Target, a DnaJ domain-containing protein from Thermosynechococcus (possibly one part of the full protein): MTEHRLIESYRRLGLSIGASLEEIKTAYRQLARQYHPDINPEVHQDQFVAVHEAYRYLLEHWQDTDNGDVAKDTSTPAVSVTVKRNHGSPLTPEQEQLKRQARKQWQLFLAEERFPRAIALLENLERQLPADEEVFAWQAETYYQWAVKLIDQRKSSSARTYLKKALRLDPHNQRLWREINRQFARLEQRSL

Starting binder, a 63-residue minibinder made of three helices: SVRRRVERAARSIYEILSALMGGSSRADLIRAVSEALADYIEENVSEEEKVLAYRIALELGLS

Here is the predicted structure of the unmutated complex.
Amino acid sequence: MTEHRLIESYRRLGLSIGASLEEIKTAYRQLARQYHPDINPEVHQDQFVAVHEAYRYLLEHWQDTDNGDVAKDTSTPAVSVTVKRNHGSPLTPEQEQLKRQARKQWQLFLAEERFPRAIALLENLERQLPADEEVFAWQAETYYQWAVKLIDQRKSSSARTYLKKALRLDPHNQRLWREINRQFARLEQRSL
Amino acid sequence: SVRRRVERAARSIYEILSALMGGSSRADLIRAVSEALADYIEENVSEEEKVLAYRIALELGLS
Repeated sequence: MTEHRLIESYRRLGLSIGASLEEIKTAYRQLARQYHPDINPEVHQDQFVAVHEAYRYLLEHWQDTDNGDVAKDTSTPAVSVTVKRNHGSPLTPEQEQLKRQARKQWQLFLAEERFPRAIALLENLERQLPADEEVFAWQAETYYQWAVKLIDQRKSSSARTYLKKALRLDPHNQRLWREINRQFARLEQRSL
Repeated sequence: SVRRRVERAARSIYEILSALMGGSSRADLIRAVSEALADYIEENVSEEEKVLAYRIALELGLS
């Protein structure tokens, strides 16, 4: 019984047995989008309920055999928990929790190369905190990585814009400054 | 406008998923809507407007 339901749940989402957790989430999101009223207004509610139940079943019974999503387990050793803060206003406990949650989400977006979404997240965080140099540094790192991807895609004009944004956001970071100059040199060699 | 497109897509996705995901927790519904809206943005919004699109999604509680 459990094996039949598990197999049927995978088939309902259009997946092979053993699909990763990310594949399960992606398949569900695509099916949910497919039911958008502008795209397919004739979808019967029973069909979608079955897809949703398959998704929930897979999430609850998915075996953690895929190490892709947990490859960056950032469970902090006690020694590395010490965090130095700049002199802005002290954060309230609620602001500290918000920042910790946003950092985790930011790191996931960065690993997935979801740069516009990461920037929007950080801008929203910045608006909810007193001026926080660490959040500006996260924005600079995000723009830097975005620029590197754009250079690899030969989108040089956009890449230059984002390298300049990174410099303005974290101007005293010597390592970042050297990396950005290397990227400007790459762009100049291609222009010739 | 990007705002109208994102708001319309979010509302449509939310209406469909809320009707079809009855019995799911609100948190699960919001996560599903947020990821579906992100897929819409990646496929339908120009690169130059994506940060603005995600900013609007955050204002709606969907990113």

Every structure and every outcome below comes from a computer model; no assay has measured any of this binding.

The site lies mostly on target helices. Pro116, Ile119, Ala120 and Trp146 offer nonpolar surface, with Phe109 and Leu121 nearby. Around them sit charged and polar groups: Arg114, Arg117, Glu123 and Asn124.

In the starting pose, the binder's third helix covers much of the nonpolar surface. Its Val51 packs against Pro116, Ile119 and Trp146, Lys50 against Pro116, Tyr54 against Pro116 and Arg117, and Leu58 against Ala120. Arg55, on the same helix, forms a salt bridge with target Glu123, although target Arg127 places a like charge close by. The second helix brings acids to target arginines: Glu35 pairs with Arg114 and Arg117, and Asp39 with Arg29 and Arg33. On the first helix, Arg8 pairs with target Asp38 and Ser12 packs against His36. The C-terminal Ser63 hydrogen-bonds to Arg117. This design is the first baseline.

## Trial 1: alanine 38 to valine, glutamate 43 to leucine

After alanine 38 to valine and glutamate 43 to leucine, both on helix 2, the binder is predicted to hold on to the target far more loosely than the baseline does. In the baseline, Ala38 only grazes target Arg117, and Glu43 comes just within reach of target Arg33. The variant has no reliable predicted placement, so no new contacts can be read. Leucine removes a negative charge near an arginine, which may contribute, but the paired swaps leave the blame undivided. The baseline stays.

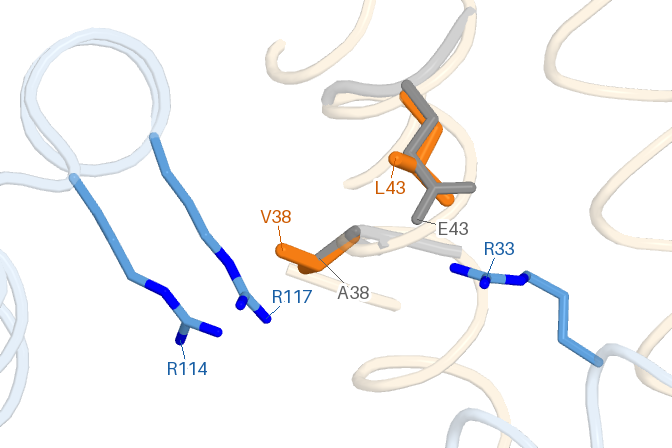
Close-up of glutamate 43 to leucine and alanine 38 to valine, with the variant laid onto the earlier design's pose: old side chains gray, new ones orange, and target residues Arg33, Arg114 and Arg117 blue. Here and below, any dashes link polar atoms that lie close in one sampled model; the text counts only contacts that most of the models share.

## Trial 2: leucine 58 to phenylalanine

The predicted verdict on leucine 58 to phenylalanine is essentially unchanged binding. Leu58, on helix 3, packs against target Ala120. Phe58 keeps that contact and adds Leu121 and Asn124. Meanwhile the pose shifts, and Ser63 loses its hydrogen bond to Arg117. The larger aromatic ring suits this largely nonpolar patch, but the lost hydrogen bond may offset the gain. The baseline stays.

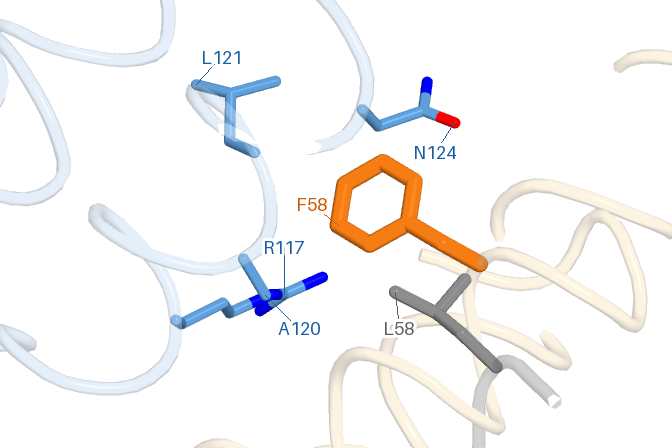
Close-up of leucine 58 to phenylalanine, with target residues Arg117, Ala120, Leu121 and Asn124.

## Trial 3: valine 51 to glutamine

Versus the baseline, valine 51 to glutamine is predicted to bind far worse. Val51 sits on helix 3 in the nonpolar part of the interface, against target Pro116, Ile119 and Trp146. With glutamine there, the model finds no placement it can trust, so the fate of those contacts is unknown. A likely reason is polarity: glutamine's amide is a poor match for surroundings that valine fills with plain hydrocarbon. The baseline stays.

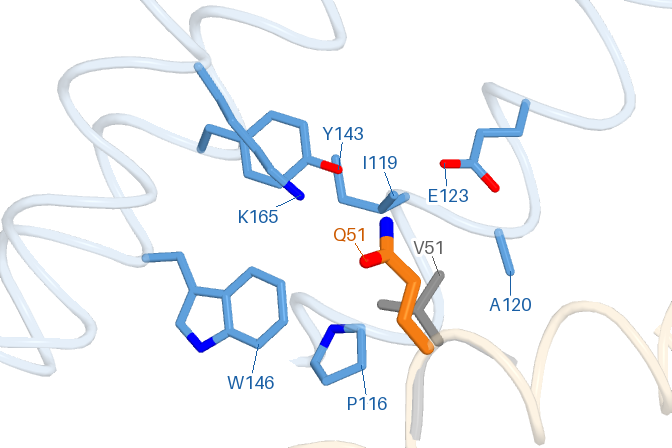
Close-up of valine 51 to glutamine, with the variant laid onto the earlier design's pose and target residues Pro116, Ile119, Ala120, Glu123, Tyr143, Trp146 and Lys165.

## Trial 4: glutamate 35 to lysine

After glutamate 35 to lysine, the binder is predicted to hold on to the target far more loosely than the baseline does. Glu35, on helix 2, forms salt bridges with target Arg114 and Arg117. Lysine reverses the charge, setting a positive group where two arginines already sit. Repulsion in place of attraction probably explains the result, though the variant's own pose is too uncertain to show it. The baseline stays.

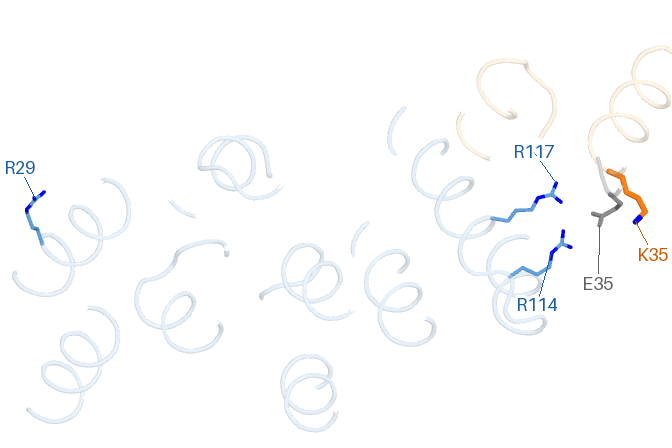
Close-up of glutamate 35 to lysine, with target residues Arg29, Arg114 and Arg117.

## Trial 5: aspartate 28 to asparagine, leucine 58 to phenylalanine

The predicted verdict on aspartate 28 to asparagine with leucine 58 to phenylalanine is binding about level with the baseline. Position 28, on helix 2, has no steady target contact with either side chain. At position 58, phenylalanine again reaches Ala120, Leu121 and Asn124, where leucine packs against Ala120 alone. The wider contact brings no clear predicted gain here, and the contacts don't say why. The baseline stays.

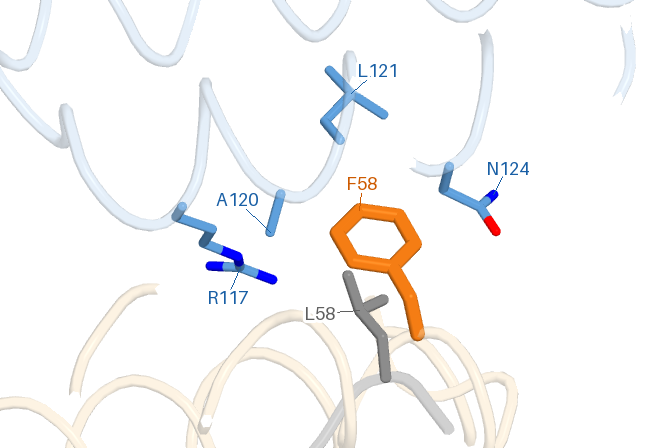
Close-up of leucine 58 to phenylalanine, with target residues Arg117, Ala120, Leu121 and Asn124.

## Trial 6: glutamate 35 to glutamine

Versus the baseline, glutamate 35 to glutamine is predicted to bind far worse. Glutamine has nearly the size and shape of glutamate but no charge, so it cannot form the salt bridges that Glu35 makes with target Arg114 and Arg117. No dependable pose emerges for the variant. The comparison suggests that negative charge matters here, not merely a polar side chain of the right length. The baseline stays.

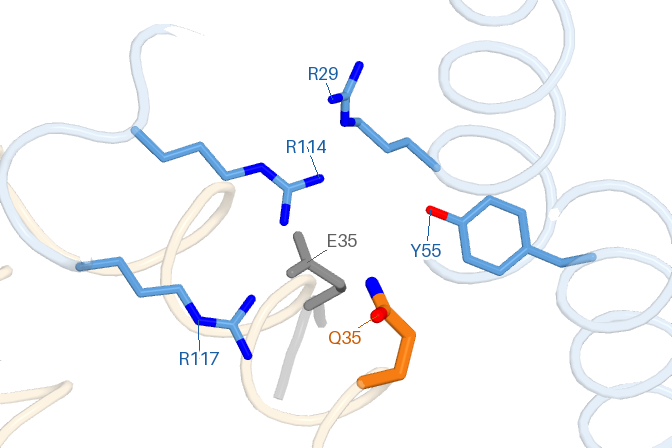
Close-up of glutamate 35 to glutamine, with target residues Arg29, Tyr55, Arg114 and Arg117.

## Trial 7: glutamate 35 to aspartate, arginine 55 to leucine

After glutamate 35 to aspartate and arginine 55 to leucine, the binder is predicted to hold on to the target far more loosely than the baseline does. Aspartate keeps the negative charge facing target Arg114 and Arg117, but on a shorter side chain. Leucine, on helix 3, gives up the charge that pairs Arg55 with target Glu123, while also removing the like charge near Arg127. Either the shorter reach or the lost pairing could be responsible. With no trustworthy pose and both swaps made together, the two can't be separated. The baseline stays.

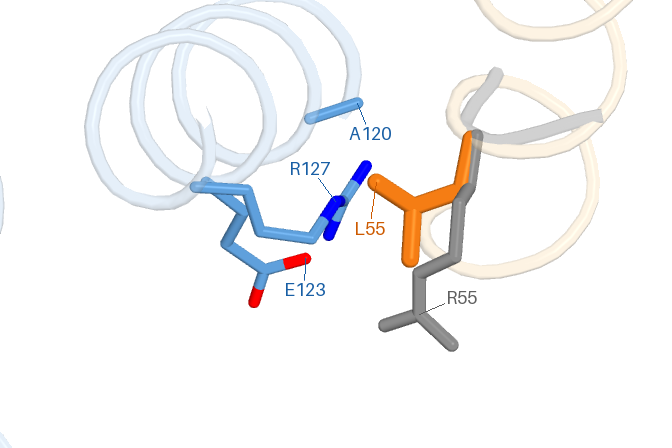
Close-up of arginine 55 to leucine, with the variant laid onto the earlier design's pose and target residues Ala120, Glu123 and Arg127.

## Trial 8: alanine 38 to glycine

The predicted verdict on alanine 38 to glycine is reduced binding, by a plain margin. Position 38 itself hardly changes: alanine and glycine both only skim target Arg117. The difference lies elsewhere, in a shifted pose. Glu35 loses its salt bridges with Arg114 and Arg117, and Val51 loses its packing on Trp146, while binder Glu47 gains contact with Trp146 and Gln153. Glycine makes helices more flexible, which may help explain the shift. The baseline stays.

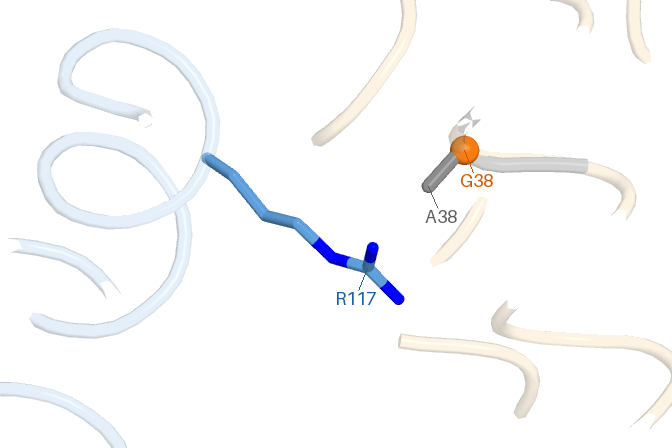
Close-up of alanine 38 to glycine, with the old binder laid onto the new pose and target residue Arg117.

## Trial 9: valine 51 to glutamate, alanine 57 to histidine

Versus the baseline, valine 51 to glutamate with alanine 57 to histidine is predicted to bind far worse. Val51 packs against target Pro116, Ile119 and Trp146; Ala57, also on helix 3, has no steady target contact. The model gives no reliable pose for the pair. A charged glutamate is badly suited to Val51's nonpolar surroundings, a probable cause, but histidine's share remains unknown. The baseline stays.

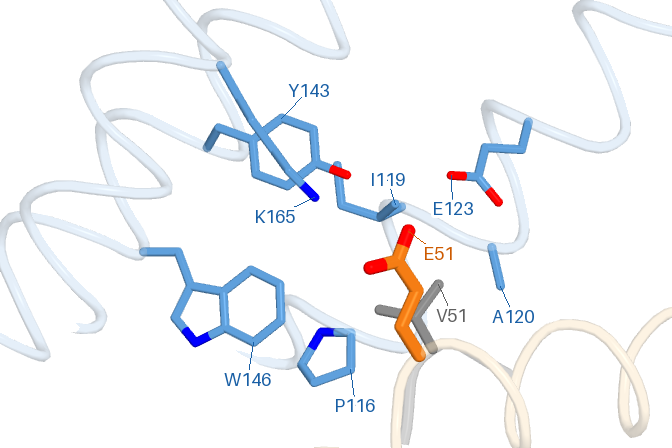
Close-up of valine 51 to glutamate, with the variant laid onto the earlier design's pose and target residues Pro116, Ile119, Ala120, Glu123, Tyr143, Trp146 and Lys165.

## Trial 10: glutamate 43 to arginine, lysine 50 to proline

After glutamate 43 to arginine and lysine 50 to proline, the binder is predicted to hold on to the target far more loosely than the baseline does. Glu43 lies at the edge of contact with target Arg33, so arginine brings like charge towards it. Lys50 packs against target Pro116 from helix 3, and proline there tends to disrupt a helix. Either change could do harm, and the uncertain pose doesn't show which does. The baseline stays.

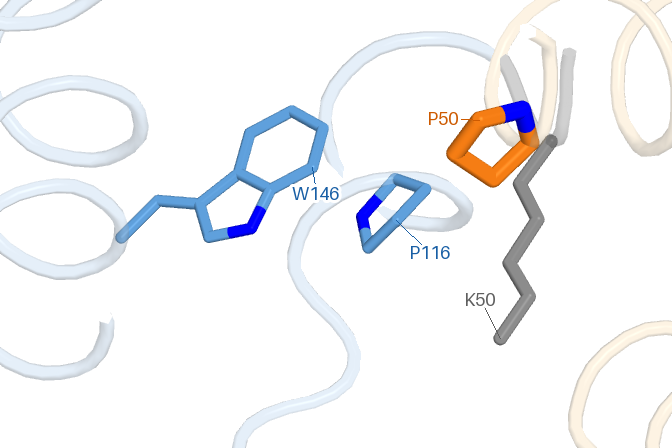
Close-up of lysine 50 to proline, with target residues Pro116 and Trp146.

## Trial 11: alanine 32 to threonine, serine 63 to glycine

The predicted verdict on alanine 32 to threonine with serine 63 to glycine is improved binding, by a plain margin. Position 32, on helix 2, has no steady target contact before or after. At the C-terminal end, Ser63 hydrogen-bonds to target Arg117; Gly63, which has no side chain to offer, keeps a hydrogen bond to Arg117 through its backbone. Ala38 now also packs against Arg117. That extra contact may help, but neither swap can claim the gain alone. This variant, with Thr32 and Gly63, becomes the baseline.

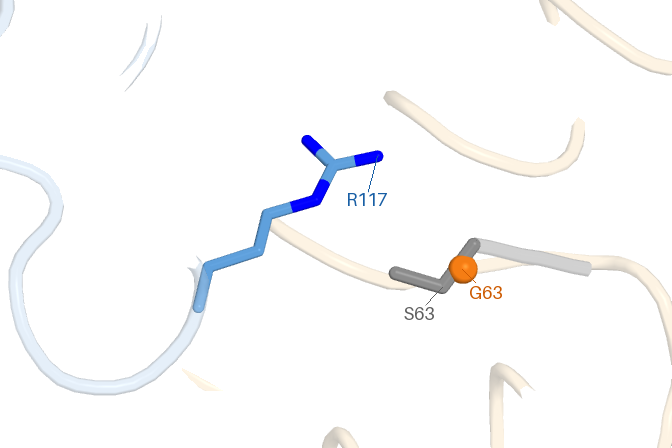
Close-up of serine 63 to glycine, with target residue Arg117.

## Trial 12: leucine 58 to phenylalanine

Versus the new baseline, leucine 58 to phenylalanine is predicted to bind better, again by a plain margin. In this background, Leu58 packs against target Ala120 and Asn124. Phe58 keeps both and adds Leu121, within a different overall pose. The broad aromatic side chain plausibly covers more of this patch. The same swap is roughly neutral in the starting background, so its predicted value depends on the rest of the binder. The variant carries Phe58 forward as the baseline.

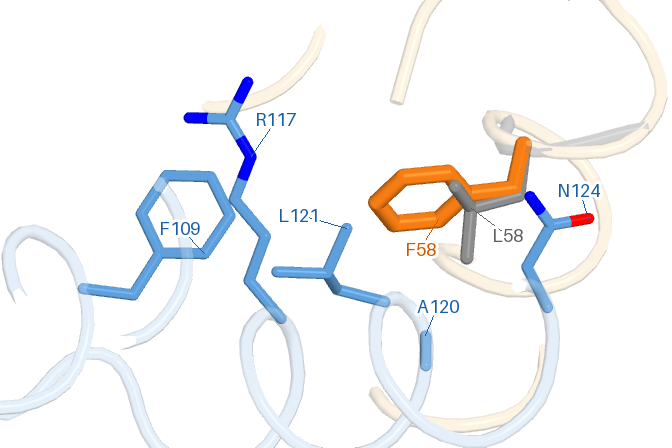
Close-up of leucine 58 to phenylalanine, with the old binder laid onto the new pose and target residues Phe109, Arg117, Ala120, Leu121 and Asn124.

## Trial 13: tyrosine 40 to phenylalanine, phenylalanine 58 to aspartate

After tyrosine 40 to phenylalanine and phenylalanine 58 to aspartate, the binder is predicted to hold on to the target far more loosely than the baseline does. Tyr40, on helix 2, packs against target Trp62; phenylalanine keeps the ring but drops the hydroxyl. Phe58 packs against Ala120, Leu121 and Asn124, and aspartate replaces that ring with a small charged group. The latter is the harsher chemical change and the likelier cause, though the trial doesn't isolate it and the pose is unreliable. The baseline stays.

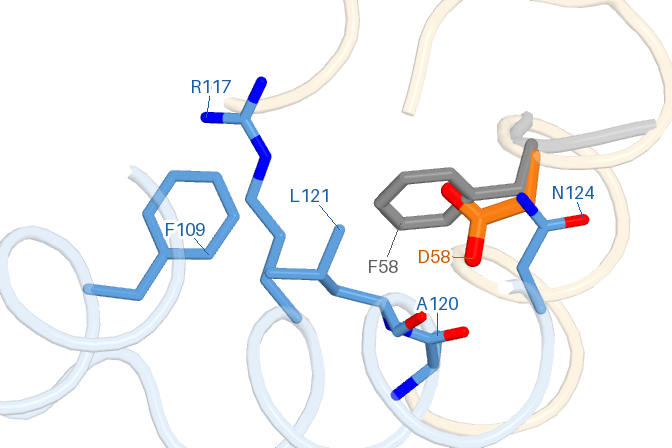
Close-up of phenylalanine 58 to aspartate, with the variant laid onto the earlier design's pose and target residues Phe109, Arg117, Ala120, Leu121 and Asn124.

## Trial 14: alanine 38 to isoleucine

The predicted verdict on alanine 38 to isoleucine is greatly reduced binding. Both side chains pack against target Arg117, so the local contact doesn't explain the drop. The overall pose does change, and isoleucine's extra bulk may be hard to fit at this spot. The baseline stays.

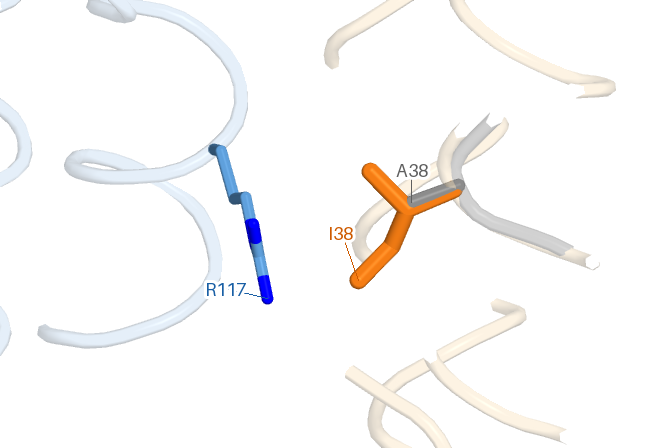
Close-up of alanine 38 to isoleucine, with the old binder laid onto the new pose and target residue Arg117.

## Trial 15: leucine 20 to lysine, alanine 38 to serine

Versus the baseline, leucine 20 to lysine with alanine 38 to serine is predicted to bind better, by a plain margin. Leu20, on helix 1, makes only marginal contact with target Val51 and Ala54, and Lys20 has no steady contact at all. Ser38 keeps the packing on target Arg117 and adds a hydrogen bond to it. A small polar side chain suits that arginine, a plausible source of the gain, but the pose also differs and lysine's contribution is not isolated. This variant, with Lys20 and Ser38, becomes the baseline.

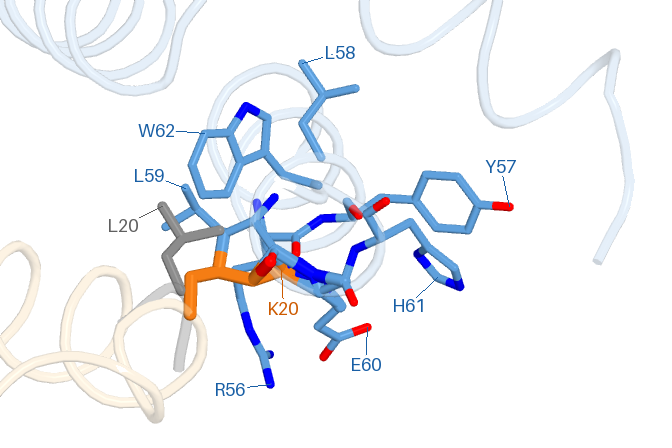
Close-up of leucine 20 to lysine, with the old binder laid onto the new pose and target residues Arg56, Tyr57, Leu58, Leu59, Glu60, His61 and Trp62.

## Trial 16: isoleucine 16 to valine

After isoleucine 16 to valine, the binder is predicted to hold on to the target about as tightly as the baseline does. Position 16, on helix 1, has no steady target contact with either side chain. The swap trims a nonpolar residue slightly without changing its character, which fits the small effect, although the pose shifts. The baseline stays.

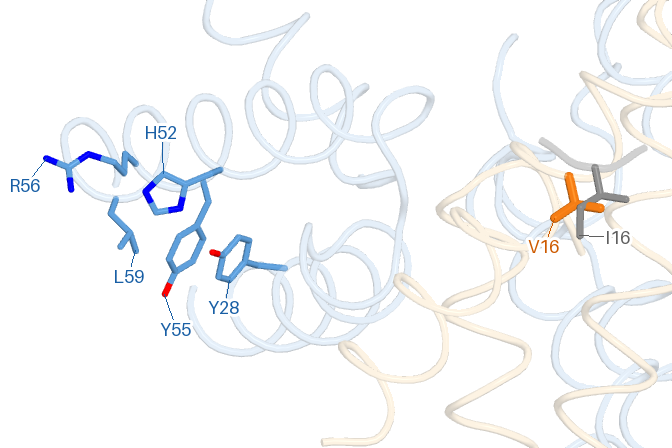
Close-up of isoleucine 16 to valine, with target residues Tyr28, His52, Tyr55, Arg56 and Leu59.

## The best design

The best design overall is the variant from trial 15, which carries Lys20, Thr32, Ser38, Phe58 and Gly63. It is predicted to bind far better than the starting binder, with a confidently modelled interface.

Best binder: SVRRRVERAARSIYEILSAKMGGSSRADLIRTVSEALSDYIEENVSEEEKVLAYRIAFELGLG

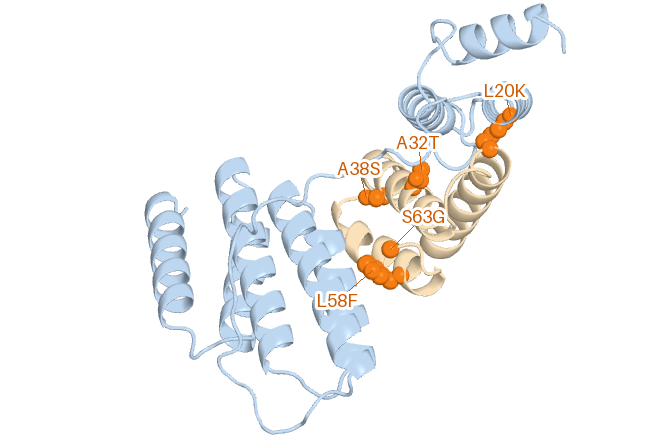
The whole final complex, with the target pale blue, the binder pale orange, and the side chains that differ from the start shown as orange spheres.

## What this target wants from a binder

The predictions favor a third helix that lays nonpolar side chains over the target's Pro116, Ala120, Leu121 and Trp146. Position 51 wants a compact nonpolar residue such as valine; glutamine alone fares far worse, as does glutamate in a paired trial. Position 58 favors phenylalanine, though its advantage over leucine appears only in the later background. Aspartate there belongs to a variant that fares far worse. Tyr54 stays throughout, packing against Pro116 and Arg117, but no swap tests it.

Arg117 is the other focus. Position 35 favors glutamate, whose negative charge pairs with this arginine. Lysine and glutamine each fare far worse alone, while aspartate is tried only alongside the loss of Arg55. Position 38 favors a small side chain: glycine and isoleucine both lower predicted binding, valine sits in a failing pair, and serine sits in a successful one. Gly63 adds a backbone hydrogen bond to Arg117, but its benefit is not separated from that of Thr32.

Lys50 against Pro116 and Arg55 against Glu123 are sensible to keep, though the evidence for each comes only from paired swaps. What to avoid is clearest at positions 35 and 51: positive or neutral side chains facing the arginines, and polar ones on the nonpolar patch.